A binder for this site has to cover aromatic and aliphatic side chains while accommodating the polar and charged groups mixed in among them, across strands, loops and helical surface. The target is a type II toxin-antitoxin system HicB family antitoxin from a Saprospiraceae bacterium, and the binder is a nanobody, numbered sequentially along its chain. All structures and outcomes here are computational predictions assessed at the interface, not measurements.

Target sequence: MVSQSDEILFTAHIKFDKASEMYYGYLPNLPAAQTFALNLDELYKNLNEVLNLCLEELSAEEISNAQSHFIGTALLRVKK

Starting nanobody: QVQLVESGGGLVQPRGSLRLSCAASGFDFDSYIVSWYRQAPGKEREMVSTIQTLNGRTNYSDSVKGRFTISRDNAKNTVYLHMNSLKPEDTAVYYCNARQGESRPWGQGTQVTVSS

Predicted starting complex, target first:
């Protein structure tokens, strides 16, 4: 699936918590959009549900502010 | 800024019941993931139950399924743990934890003792 210009993209942070043995995910730009699950497939499903609930209460400006401007990660080499 | 206070612990006989409360101040609970953990002396802290206050989604550890029920009252900024059919193995300090993003405040704990 390629990204389309008519899609809105959000970045989620996902962590596995050893003590609860669950995956947690949240949107750093919209922290109320968070959830948990026992596996990653369910986590993505649950995140979509919660994100849609949050978006129902947001203005267009708030949605724009919650969108991710993240474009990637990079490895940097420096001399010791 | 976020404060959590647990209450409702005490001494109870086996097969008895207790209700623990976790009350929040300084924020609205309605978009948090709230968990009960417990820790017995000499053991690692373990998760007991979790509820997502936004939609009521829950999870339970295998050791408490069918005996404990987590619930929420967003109007009172409170999450409850209803504990039934208590066993001596349930003796521990019970902690409430709230999670939003990277924030993970904890309460001070409430002692539950199930005497045989």
């Amino acid at each position: 699936m390629v990204s389309q210009s008519d899609e809105i993209l959000f970045t989620a942070h996902i962590k596995f918590d050893k003590a609860s043995e669950m995956y947690y995910g949240y949107l750093p730009n919209l922290p109320a959009a968070q959830t948990f699950a026992l596996n990653l497939d369910e986590l993505y499903k649950n995140l979509n549900e919660v994100l849609n609930l949050c978006l129902e209460e947001l203005s267009a400006e708030e949605i724009s502010n919650a969108q991710s401007h993240f474009i990637g990660t990079a490895l940097l080499r420096v001399k010791k | 800024q976020v404060q959590l206070v647990e209450s409702g612990g005490g001494l109870v006989q086996p097969r008895g019941s207790l209700r623990l409360s976790c009350a929040a101040s300084g924020f609205d609970f309605d978009s948090y993931i709230v968990s009960w953990y417990r820790q017995a002396p000499g053991k690692e802290r373990e998760m007991v139950s979790t509820i997502q206050t936004l939609n009521g989604r829950t999870n339970y550890s295998d050791s408490v399924k069918g005996r404990f029920t987590i619930s929420r009252d967003n109007a009172k900024n409170t999450v409850y743990l209803h504990m039934n059919s208590l066993k001596p193995e349930d003796t521990a300090v019970y902690y409430c934890n709230a999670r939003q993003g990277e924030s993970r405040p904890w309460g001070q704990g409430t002692q539950v003792t199930v005497s045989s």

The first step mutates Y to W at position 32, in CDR1, which the structural model predicts increases binding. Either ring only grazes target Q34, though binder Q100 gains a contact with target A32, so the benefit may be indirect. This design becomes the parent, the running best on which new mutations are made.

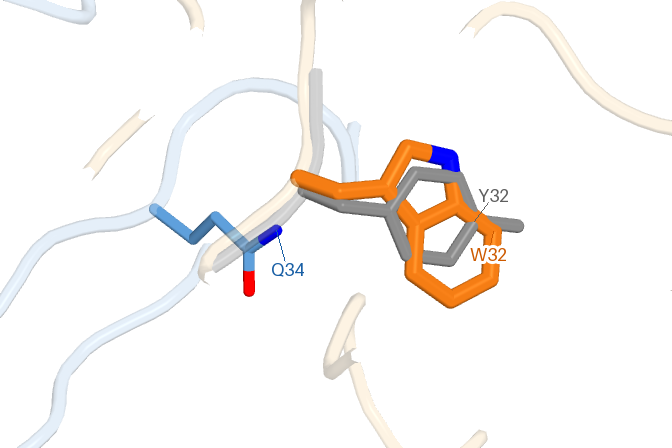
Y to W at position 32 beside target Q34, with the old side chain gray, the new one orange and the target blue. Throughout, dashed lines are the polar contacts of just the one model drawn; the text counts only contacts that most of the models share.

Mutating S to T at position 31 honestly looks like a wash in the prediction. Both residues rest against target A32 and make a backbone hydrogen bond to target Q34, so the extra methyl adds nothing evident. The parent keeps S31.

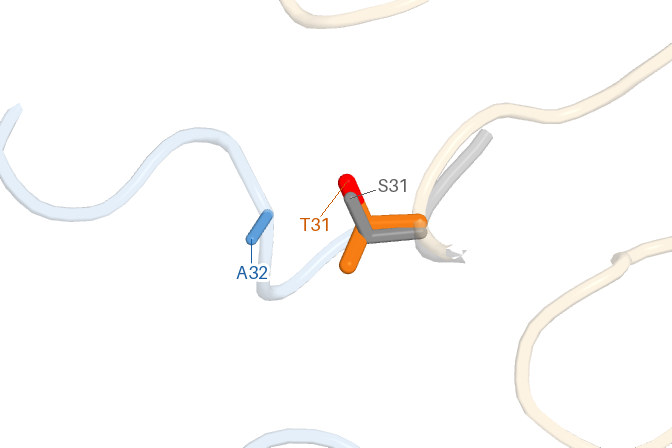
S to T at position 31, with target A32.

When you put R to Y at position 99 and E to D at position 102 into CDR3, predicted affinity falls. Y99 touches target K15 and Y24 but loses the backbone hydrogen bond to Q34. The shorter D102 keeps target Y26 but gives up the salt bridge to K15, and binder Q100 leaves target P31 and A32. Either mutation could be responsible, and neither is kept.

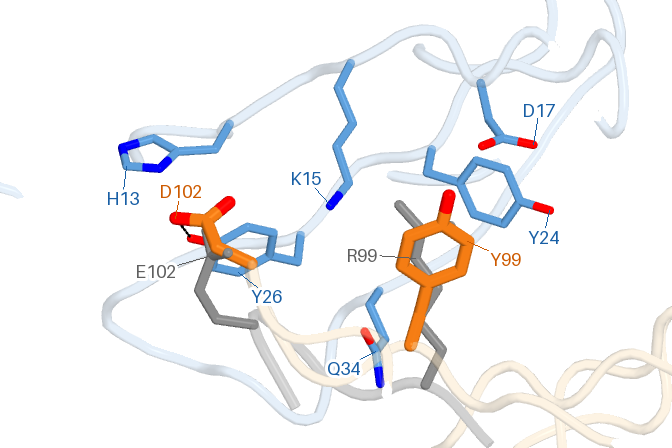
R to Y at position 99 and E to D at position 102, with target K15, D17, Y24, Y26 and Q34.

According to the model, T to I at position 58 leaves binding unaffected. This CDR2 residue only skims target F36 in either form. Binder R57 loses its hydrogen bond to target T35 at no apparent cost, and the parent stands.

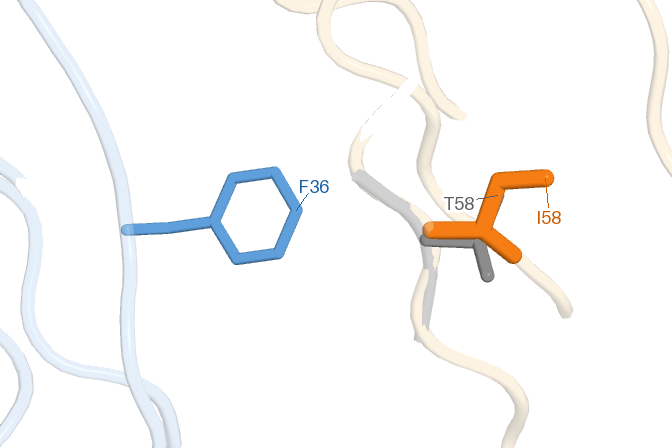
T to I at position 58, with target F36.

The CDR2 mutant with T to P at position 50 and Q to N at position 52 looks like a predicted improvement. P50 meets target M22 and F36, as T50 does. N52, one methylene shorter, keeps the hydrogen bond to the target Q34 backbone and releases T35, while binder L54 now reaches target V50. The shorter amide may let the loop settle nearer the helix. Both mutations enter the parent.

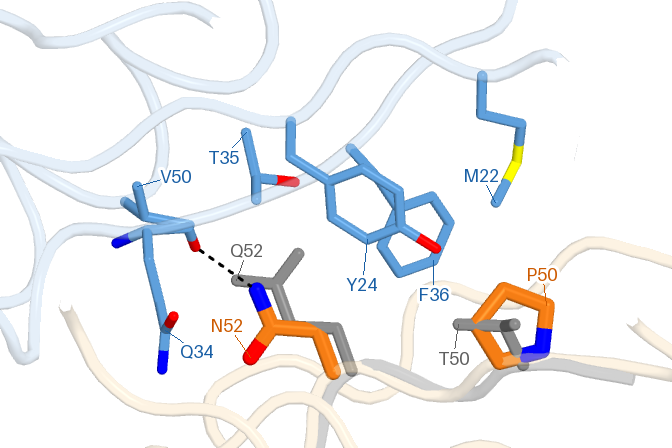
T to P at position 50 and Q to N at position 52, with target M22, Q34, T35, F36 and V50.

With R to W at position 57, modelled affinity drops. R57 lies against target F36, hydrogen bonds to N46 and forms a salt bridge with E49. The indole touches target N46 and E49 but preserves none of those three interactions, suggesting that this patch prefers a flexible cation. R57 stays.

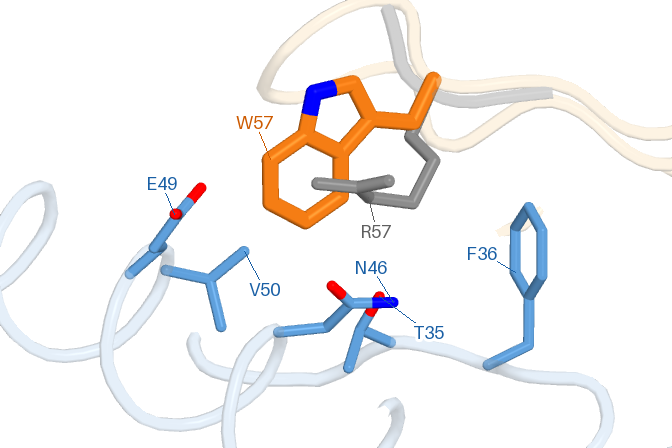
R to W at position 57, with target F36, N46 and E49.

The model predicts that S to G at position 31 with I to G at position 51 greatly decreases binding. G31 keeps the backbone bond to target Q34 but loses A32, and binder R57 comes off target F36. I51 hardly meets the target, so its loss may instead loosen the support beneath CDR2. The contacts alone do not explain so large a fall, and the pair is dropped.

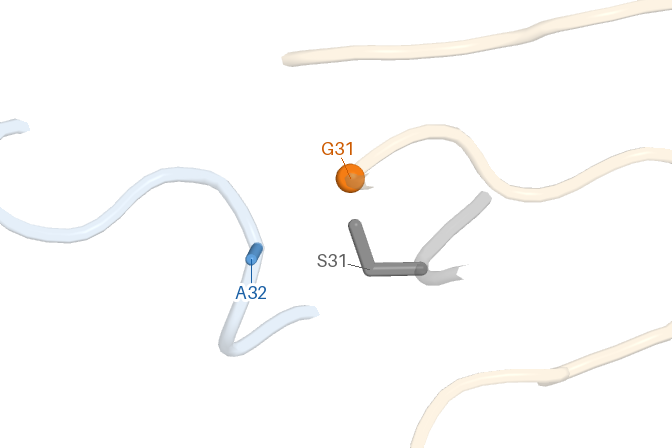
S to G at position 31, with target A32.

Tried on the current parent, S to T at position 31 again looks neutral in the model. The contacts with target A32 and Q34 are unchanged, and S31 remains.

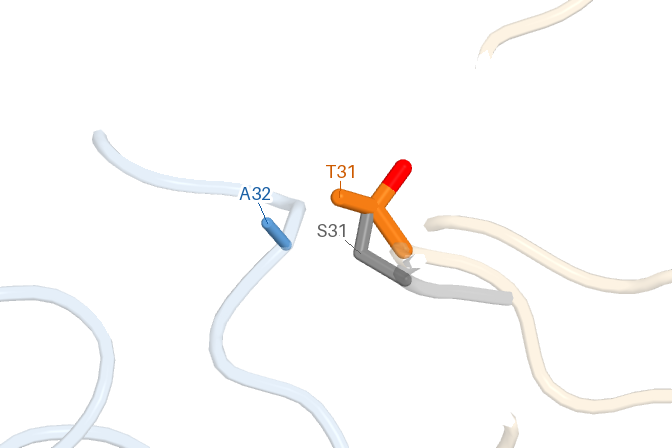
S to T at position 31, next to target A32.

When you introduce N to Y at position 52, predicted affinity falls sharply. The hydrogen bond to the target backbone moves from Q34 to A32, and the ring contacts target Q34 and V50 while binder L54 loses V50. A bulky residue probably disrupts the fit that the small amide allows. N52 is retained.

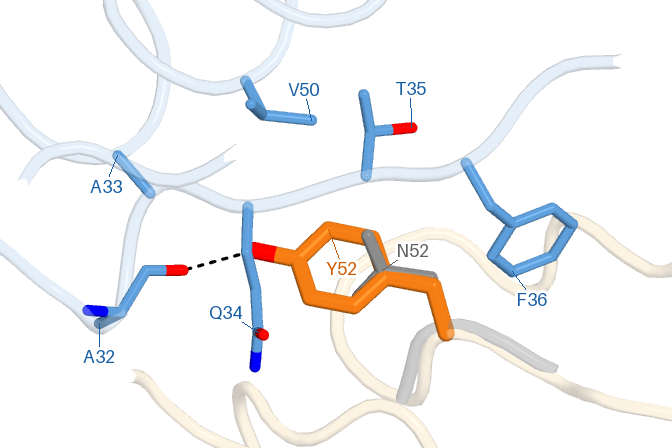
N to Y at position 52, with target A32, Q34 and V50.

According to the model, reverting P to T at position 50 leaves binding about the same. Both residues touch target M22 and F36. This points to N52 as the likely source of the earlier paired gain, although P50 stays in the parent.

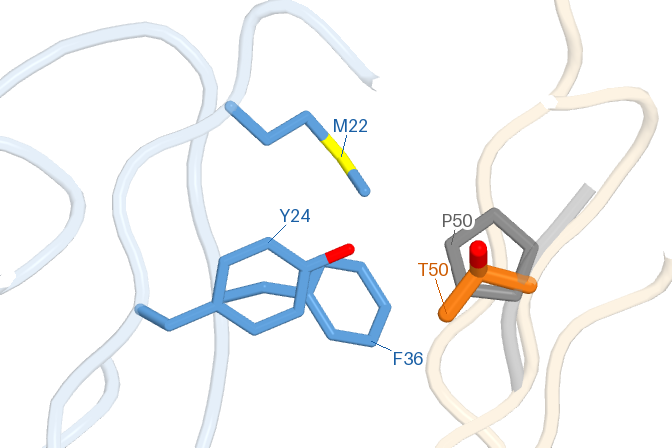
P to T at position 50, with target M22, Y24 and F36.

Mutating P to L at position 50 looks like a wash in the prediction. Leucine reaches target Y24 as well as M22 and F36, but the wider contact brings no clear benefit and is not carried forward.

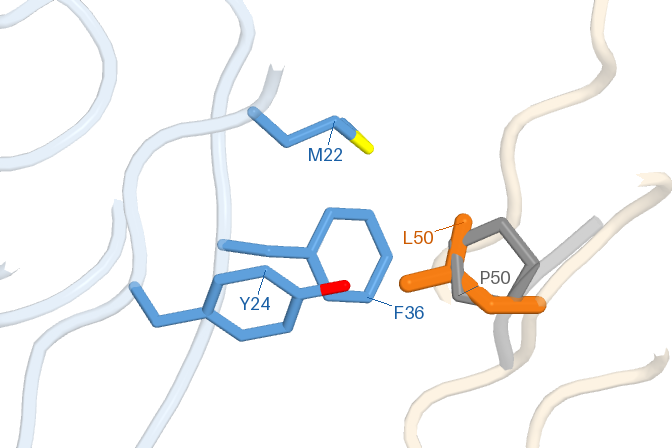
P to L at position 50, with target M22, Y24 and F36.

When you combine S to Y at position 35 with G to S at position 101, predicted affinity rises. S35 has no steady partner, whereas Y35 reaches target S20, and framework Y37 gains target A19 in the same loop. In place of the glancing contacts of G101, S101 makes backbone hydrogen bonds to target Y24 and Q34 and sits against Y26. Binder P50 loses target M22. Either mutation may contribute, and both join the parent.

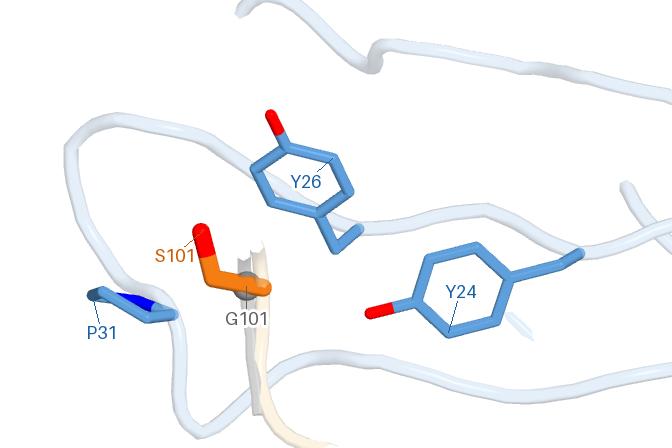
G to S at position 101, with target Y24, Y26 and P31.

In the model, Y to T at position 35 decreases binding. Threonine loses target S20 and only brushes Y24. In CDR3, S101 loses its bond to target Y24 and Q100 leaves target P31, so the tyrosine may also help position that loop. A regained salt bridge from binder E102 to target K15 does not compensate, and Y35 stays.

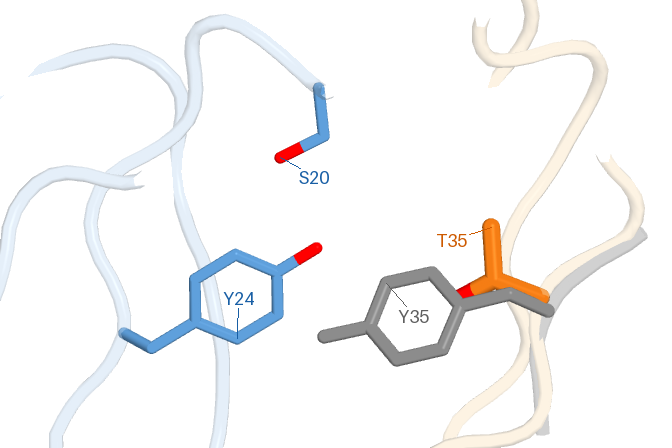
Y to T at position 35, with target S20 and Y24.

The mutant with Y to S at position 35 and Q to G at position 100 looks like a step backward in the prediction. S35 no longer reaches target S20, and G100 gives up packing against target P31 and Q34. Binder S101 again loses its bond to target Y24, consistent with a supporting role for Y35, though the two effects cannot be separated. Neither mutation is kept.

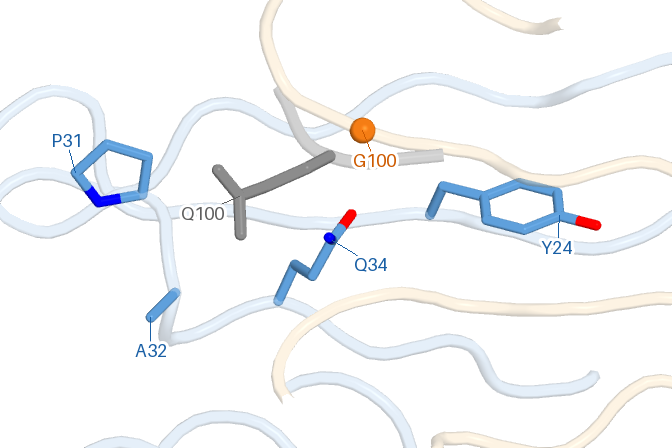
Q to G at position 100, with target P31, A32 and Q34.

With N to D at position 59 and Q to F at position 100, computed affinity holds. D59 still touches target M22, while F100 keeps target P31 and trades Q34 for A32. The exchange appears even, and the parent is unchanged.

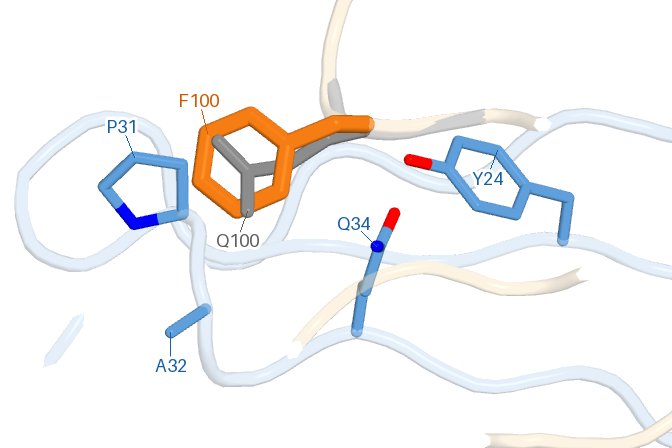
Q to F at position 100, with target P31, A32 and Q34.

The model predicts that P to M at position 50 with S to D at position 101 decreases binding. M50 adds target M22 to its F36 contact. D101 touches target Y26 and P31 but loses both backbone hydrogen bonds, and binder Y35 leaves target S20. Since position 50 tolerates leucine, a carboxylate against these rings is the likelier cause, though it is not tested alone. Both are discarded.

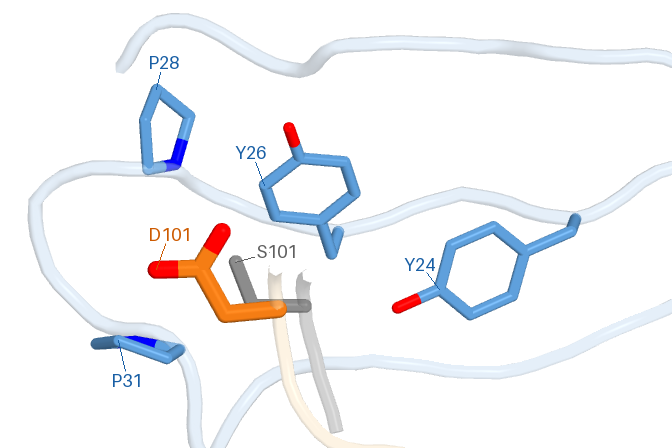
S to D at position 101, with target Y24, Y26 and P31.

Pairing P to G at position 50 with R to H at position 99 looks like a predicted setback. Glycine nearly loses target F36. H99 keeps target Y24 and Q34 and avoids the like charge of K15, but forfeits the salt bridge to D17. Lost packing or lost charge pairing could each explain this, and the parent stands.

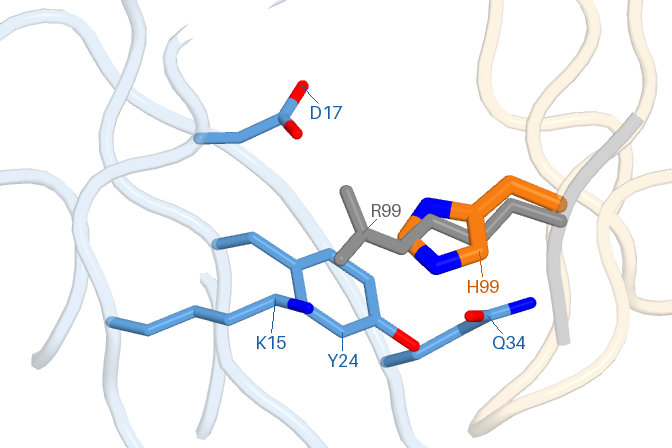
R to H at position 99, with target K15, D17, Y24 and Q34.

When you put in I to T at position 33 and N to I at position 59, predicted affinity holds. I33 spans target Y24, Q34, T35 and F36, whereas T33 keeps F36 and hydrogen bonds to Q34. I59 extends from target M22 onto F36 and L38, while binder R99 and Q100 lose contacts with target Q34. Gains and losses may cancel, and the pair is not adopted.

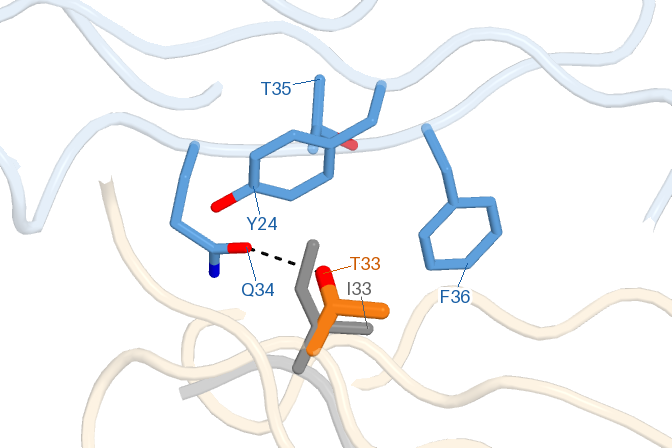
I to T at position 33, with target Y24, Q34, T35 and F36.

The best design overall carries W32, Y35, P50, N52 and S101. It is predicted to bind far better than the start, with a confidently modelled interface.

Final nanobody: QVQLVESGGGLVQPRGSLRLSCAASGFDFDSWIVYWYRQAPGKEREMVSPINTLNGRTNYSDSVKGRFTISRDNAKNTVYLHMNSLKPEDTAVYYCNARQSESRPWGQGTQVTVSS

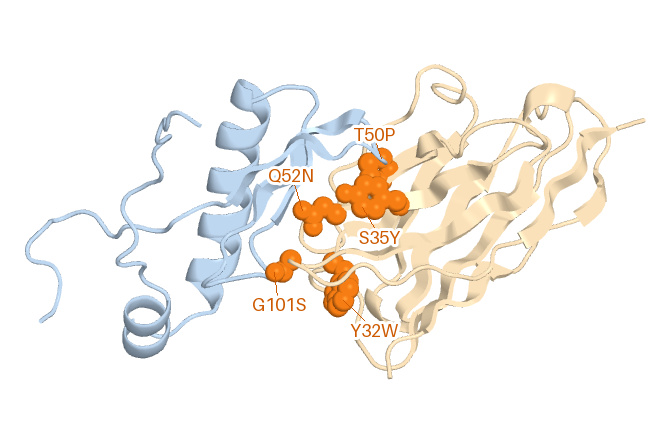
The final complex, with the target pale blue, the binder pale orange and side chains that differ from the start as orange spheres.

The predictions favor a binder that surrounds target Q34 with backbone-mediated hydrogen bonds from positions 31, 52, 99 and 101, while I33 covers the neighboring strand surface. That means S or T at 31, a short amide at 52 and, probably, a small neutral residue such as serine at 101. They also favor W at 32, for unclear reasons, and Y at 35 to reach target S20. Binder R57 complements target N46 and E49, and binder R99 and R104 pair with target D17.

There is predicted latitude at binder position 50, which accepts P, T or L, at 58, and, in the pairs tried, at 33, 59 and 100. The predictions argue against bulky aromatics at 52 or 57 and against shrinking Y35. With less certainty, because these mutations come in pairs, they also disfavor replacing R99, placing an acid at 101, and cutting side chains at or beneath the interface down to glycine.